Swaps in a nanobody against a TNF receptor superfamily member 14-like protein

The target is tumor necrosis factor receptor superfamily member 14-like from Chiloscyllium punctatum: MSTCPAGQYKHNGLCCPKCQPGYHKHLDCNKKQTTKCSPCGPDEYMDYDNYVNYCLRCSECEKGSNLVRLRACSPRSDTRCGCKPGFYCSVQHSQRCERCREISSCPPGQGVTARGFAL

Starting nanobody (both chains numbered sequentially): QVQLVESGGGLVQAGGSLRLSCAASGFTLKDYHNRWYRQAPGKEREWVAAITSDDGNTYYADSVKGRFTISRDNAKNTVYLQMNSLKPEDTAVYYCNVRSRESRSYGGPYWGQGTQVTVSA

In silico complex, binder last:
Amino acid sequence: MSTCPAGQYKHNGLCCPKCQPGYHKHLDCNKKQTTKCSPCGPDEYMDYDNYVNYCLRCSECEKGSNLVRLRACSPRSDTRCGCKPGFYCSVQHSQRCERCREISSCPPGQGVTARGFAL
Amino acid sequence: QVQLVESGGGLVQAGGSLRLSCAASGFTLKDYHNRWYRQAPGKEREWVAAITSDDGNTYYADSVKGRFTISRDNAKNTVYLQMNSLKPEDTAVYYCNVRSRESRSYGGPYWGQGTQVTVSA
Repeated sequence: MSTCPAGQYKHNGLCCPKCQPGYHKHLDCNKKQTTKCSPCGPDEYMDYDNYVNYCLRCSECEKGSNLVRLRACSPRSDTRCGCKPGFYCSVQHSQRCERCREISSCPPGQGVTARGFAL
Repeated sequence: QVQLVESGGGLVQAGGSLRLSCAASGFTLKDYHNRWYRQAPGKEREWVAAITSDDGNTYYADSVKGRFTISRDNAKNTVYLQMNSLKPEDTAVYYCNVRSRESRSYGGPYWGQGTQVTVSA
């Protein structure tokens, strides 16, 4: 058996179900028991179907960069950071805002979204 | 200096193939959880594939399983995404990402700048 069905992974000749987002693998399946999945712990997440034996740490919105939490971390999804009202994104990497500055310090001709929200 | 640089994107017709590369400098890729994400215009970034730091196991989103393959060349400190049987819905900017289990960094050097993939009908 060289390939397992979607949603499963190969372990010791068996096809084991993967763990859902928000969970990590605790034990592989065997002849008598299915995959044992454990929920991610506090401040941890896993955002895809997996058989990884740990979850990832939730990101922090760095206060020194004027970032605020737009969406809290959950077991299934990492934190989302961005700019609060009155601020615009001054440094962007990979289409994620990494630093916000007050709109009053915005150079002439530089645009912002309505409400100063980073795109 | 820590850097990730994606390459290999381009324009391709449906059914075609592309191979993306993500070359790392300033750190060793195999010590990290390596991931590919993609973001289509007006949509949230979605996860595509991952390869772990420890045992090198691979994981795929259901929408790409059987068509995409992630791999890592430790000698070249590079992770790849081989994309076969491409569809118009695969059109997006593709980003590589590295992350240790313990890192809480939101952005910065652990994301590449992205490489555009455009699949025409």

All structures and binding effects here are computed, not measured.

Mutant 1. R101D replaces a CDR3 arginine that rests against target Y54 and shares a backbone hydrogen bond with target R57. It underperforms the starting design in silico. No reliable binding mode emerges, perhaps because short, acidic aspartate cannot cover the tyrosine ring as arginine does.

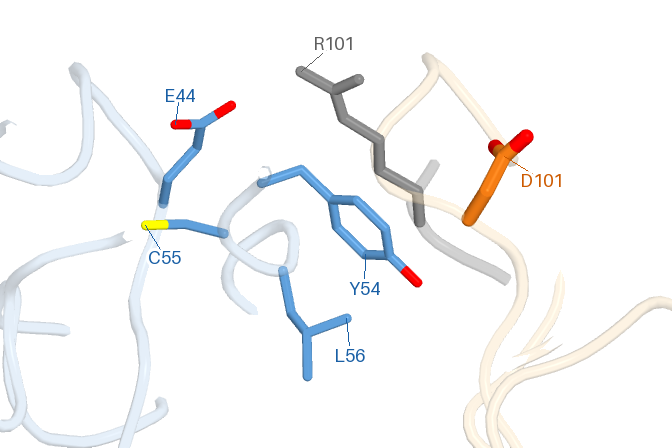
R101D overlaid on the earlier pose near target Y54, C55 and L56, with the old side chain gray, the new orange and the target blue. Here and below, any dashes link polar atoms that lie close in one sampled model; some don't hold up in repeat predictions, and the text doesn't count them.

Mutant 2. CDR3's R104 lies against target R57 and binds target E60 through both a salt bridge and its backbone. R104Y is computed to be unfavorable. Its placement is uncertain, but tyrosine cannot supply that salt bridge, which probably matters more than relieving repulsion from R57.

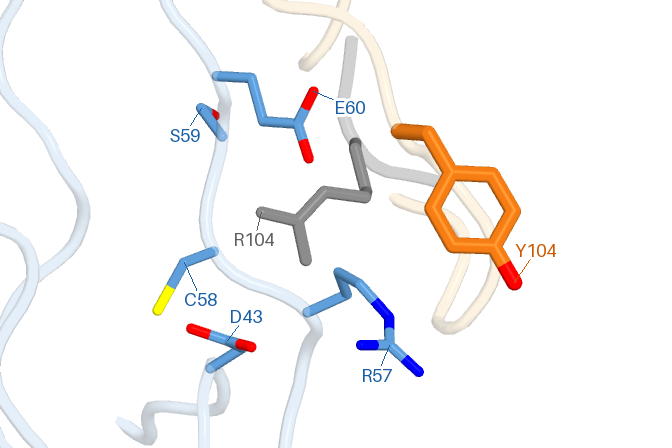
R104Y with target D43, R57 and E60.

Mutant 3. Y106K removes a CDR3 ring that contacts target S59, R80, C81 and R96. The prediction is essentially unchanged, and the starting design stays the current lead. Lysine finds no lasting partner, so the ring seems less important than its contacts suggest.

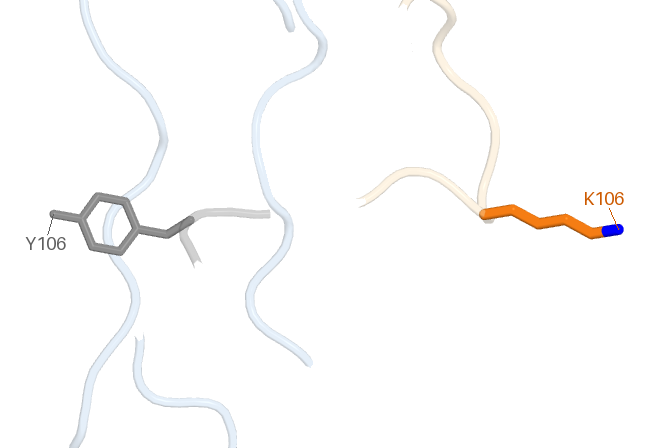
Y106K, with the old binder overlaid on the new pose.

Mutant 4. In CDR2, Y59 sits against target Y48, Y51 and V52. Y59H outperforms in silico and becomes the current lead. Histidine keeps Y51 and V52, while binder R35, H33 and T52 gain packing on target Y48, Y54's neighbor L56, and Y54 itself, respectively. The smaller ring may let these neighbors settle closer.

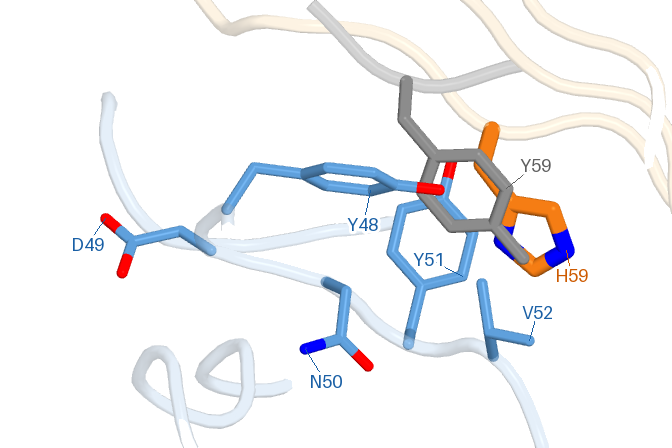
Y59H with target Y48, Y51 and V52.

Mutant 5. H33E and T52S come together. CDR1's H33 hydrogen-bonds to target Y48 and Y54 and touches V52 and L56; CDR2's T52 leans on target Y54. The pair is computed to be favorable and is carried forward. In a shifted pose, E33 keeps both hydrogen bonds and adds packing on Y48, while S52 stays on Y54. Carboxylates accept hydrogen bonds from tyrosine well, though neither swap can be credited alone.

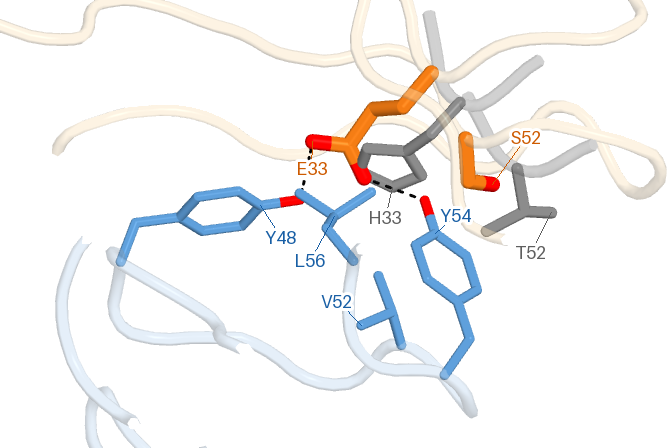
H33E and T52S with target Y48, V52, Y54 and L56.

Mutant 6. P109D changes a CDR3 proline that only grazes target S59, D78 and R96. It underperforms the current lead badly in silico. No dependable pose is found; proline's rigidity may be what holds the loop in shape.

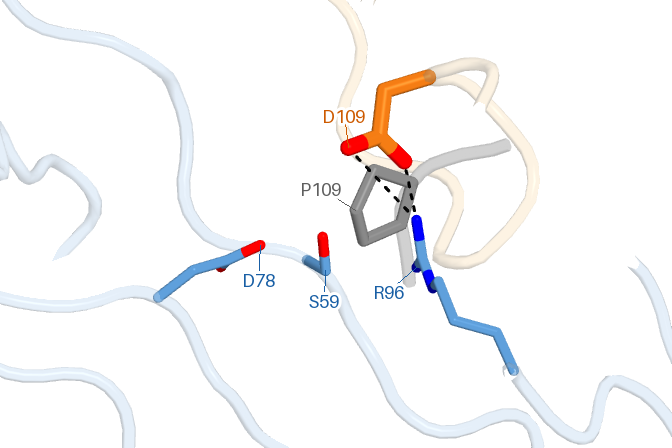
P109D with target S59, D78 and R96.

Mutant 7. R101D and P109D are combined, removing the arginine on target Y54 and the lightly touching proline. The computed effect is strongly unfavorable. The complex cannot be placed with confidence, as with each swap separately.

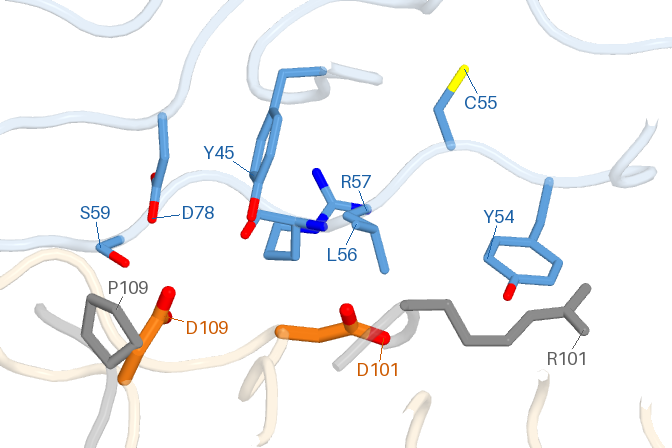
R101D and P109D overlaid on the earlier pose near target Y54, R57, S59 and D78.

Mutant 8. E102L alters a CDR3 residue that just brushes target R57. It ties with the current lead in silico and is not kept. Leucine makes equally little contact, suggesting this side chain contributes little.

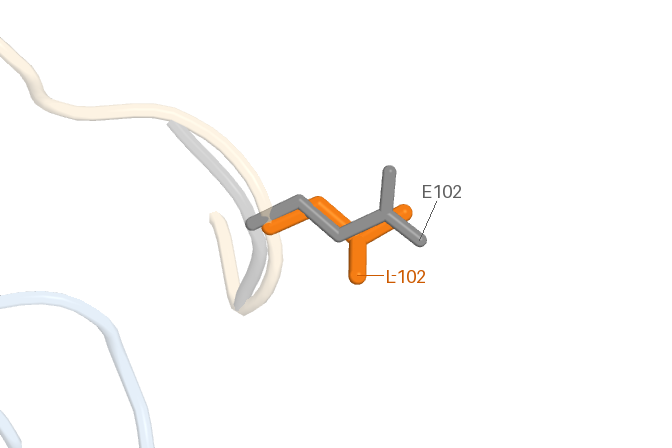
The E102L swap in CDR3.

Mutant 9. CDR3's R99 hydrogen-bonds to target Y45, rests on L56 and forms a salt bridge with D78. R99K is computed to be unfavorable. The pose moves, and lysine keeps the salt bridge and L56 contact but merely packs against Y45. Arginine's branched tip is probably better at serving two polar partners at once.

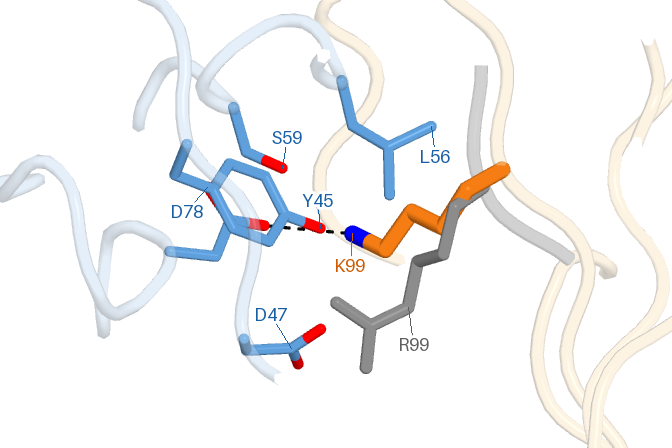
R99K with target Y45, L56 and D78.

Mutant 10. R35K is paired with S103Y. CDR1's R35 has a salt bridge to target D47 and lies against Y48; CDR3's S103 skims target R57. This mutant underperforms by a wide margin in silico. The binder shifts, K35 loses the salt bridge and Y103 finds no stable partner. The lost bridge is a plausible cause, but neither swap is tested alone.

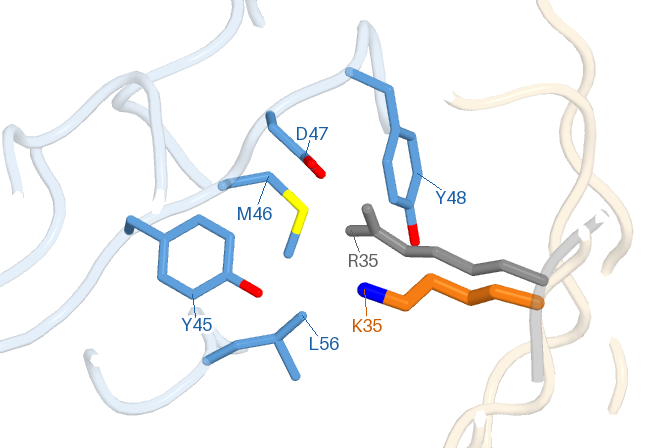
R35K with target D47, Y48 and L56.

Mutant 11. G107K adds a side chain to a CDR3 glycine whose backbone hydrogen-bonds to that of target E60. The computed effect is neutral, so the current lead stands. Lysine only grazes target S59, E60 and R96, and the backbone bond disappears, suggesting it is dispensable.

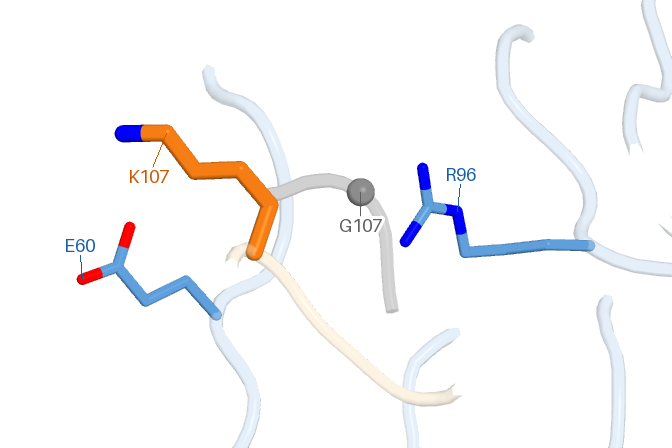
G107K near target E60 and R96, with the old binder overlaid on the new pose.

Mutant 12. R99L revisits the arginine linking target Y45, L56 and D78. It is computed to be highly unfavorable. In the altered pose, leucine retains only L56. Lysine, which keeps the charge, costs less, so both the salt bridge and the hydrogen bond appear to count.

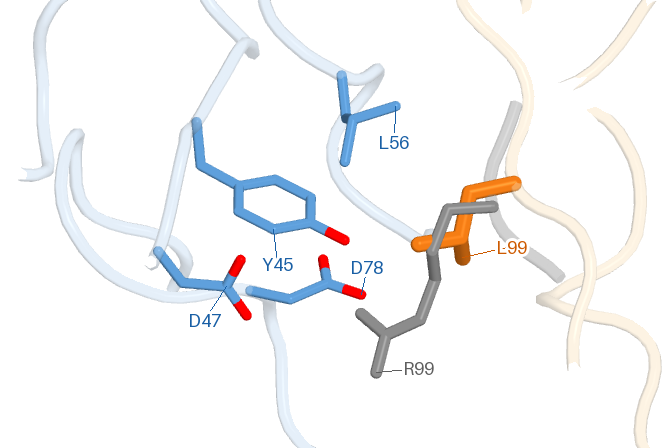
R99L with target Y45, L56 and D78.

Mutant 13. H59Y restores tyrosine against target Y48, Y51 and V52, while S105N changes a CDR3 serine bonded backbone-to-backbone with target E60. Together they underperform in silico. Y59 adds contact with target N50, but binder T58 loses its hydrogen bond to target Y51, and N105 has no steady partner. This fits the earlier preference for histidine, although S105N may contribute.

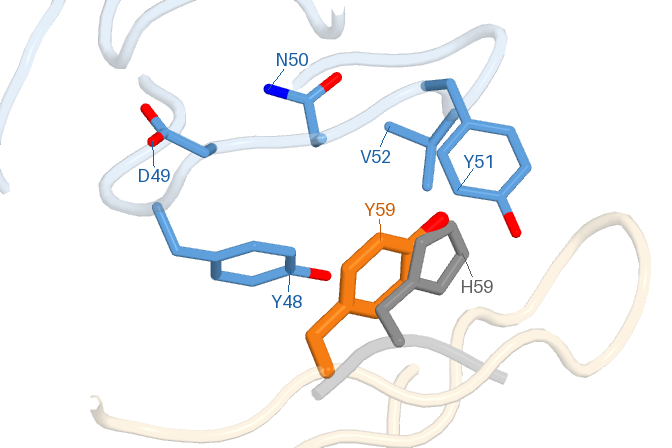
H59Y with target Y48, N50, Y51 and V52.

Mutant 14. R101F and S105E replace the arginine on target Y54 and the serine bonded to target E60's backbone. The pair is computed to be very unfavorable. No trustworthy pose remains to explain it. Losing R101 may hurt again, or E105 may be repelled by E60.

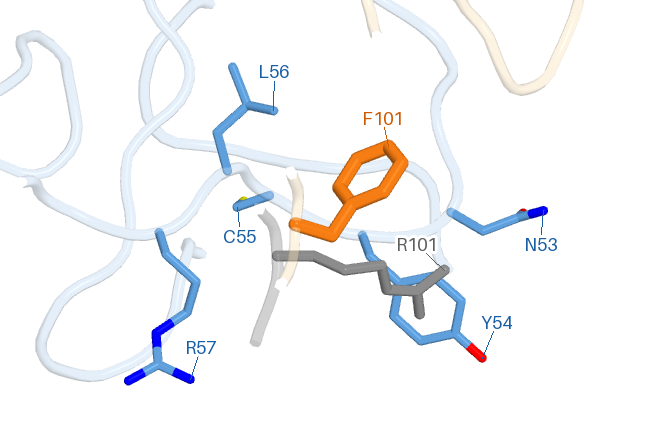
R101F with target Y54, L56 and R57.

Mutant 15. Y106L and G107P change adjacent CDR3 residues. Here Y106 packs against target E60 and bonds through its backbone to R96, while G107 bonds to E60's backbone. The mutant underperforms in silico. L106 loses steady contact, and P107 takes over the bond to R96. Both positions tolerate lysine, so proline's backbone restriction is a suspect, though not isolated.

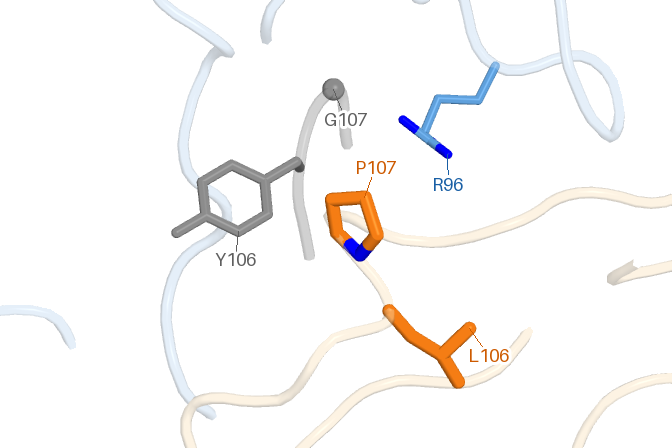
Y106L and G107P near target R96, with the old binder overlaid on the new pose.

Mutant 16. D55E lengthens a CDR2 side chain that has no consistent target contact. It outperforms in silico and becomes the current lead. E55 only just reaches target K25 and N53, but the pose shifts and binder N57 and H59 both gain hydrogen bonds to target Y51's backbone. The benefit may come mainly from this reseating.

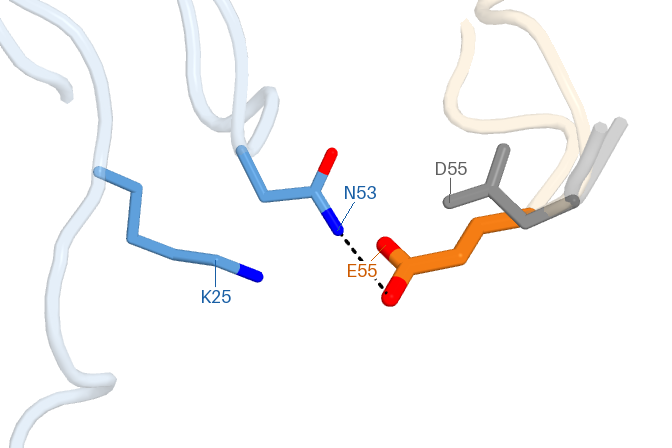
D55E with target K25 and N53.

Mutant 17. R101D and P109D return on the new lead, where R101 touches target Y54 and bonds to R57, and P109 has no steady contact. The computed result is again strongly unfavorable. No convincing pose forms, so the CDR2 change evidently does not compensate.

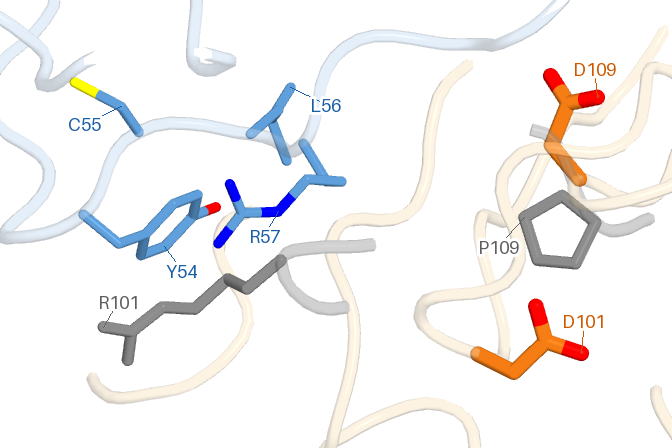
R101D and P109D overlaid on the earlier pose near target Y54, L56 and R57.

Mutant 18. P109D is made alone, at a proline now without a regular target partner. It underperforms heavily in silico. D109 gains a salt bridge with target R96, yet binder S100 and R101 lose their backbone hydrogen bonds to target R57. This again suggests that proline supports the loop's shape.

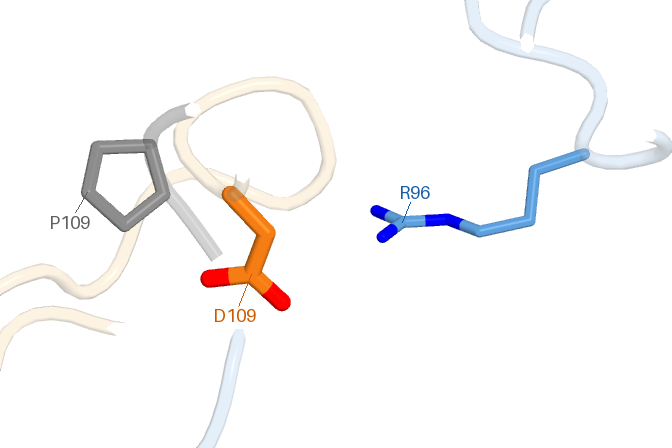
P109D with target R96.

The best design overall is mutant 16, carrying H33E, T52S, D55E and Y59H. It far outperforms the start in silico, with moderate confidence in its predicted interface.

Final sequence: QVQLVESGGGLVQAGGSLRLSCAASGFTLKDYENRWYRQAPGKEREWVAAISSDEGNTHYADSVKGRFTISRDNAKNTVYLQMNSLKPEDTAVYYCNVRSRESRSYGGPYWGQGTQVTVSA

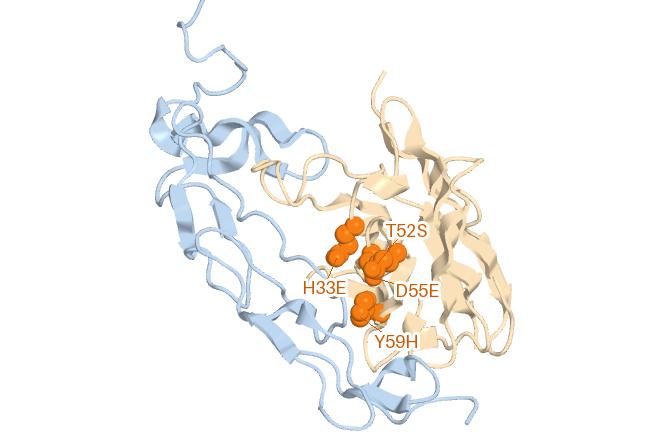
The final complex, with the target pale blue, the binder pale orange and changed side chains as orange spheres.

The predictions favor a close fit of CDR1 and CDR2 against the target's tyrosines Y48, Y51 and Y54. On the binder, that means histidine rather than tyrosine at 59, glutamate at 55, and a hydrogen-bonding glutamate at 33 together with a small serine at 52.

They also favor keeping the binder's arginines: R99 for target Y45 and D78, R101 for Y54, R104 for D43 and E60, and probably R35 for D47. P109 is best retained despite its lack of contact. Positions 102, 106 and 107 each tolerate a single swap without gain. The things to avoid are aspartate at 101 or 109, lysine or leucine at 99, tyrosine at 104, and the paired swaps at 35/103, 101/105 and 106/107.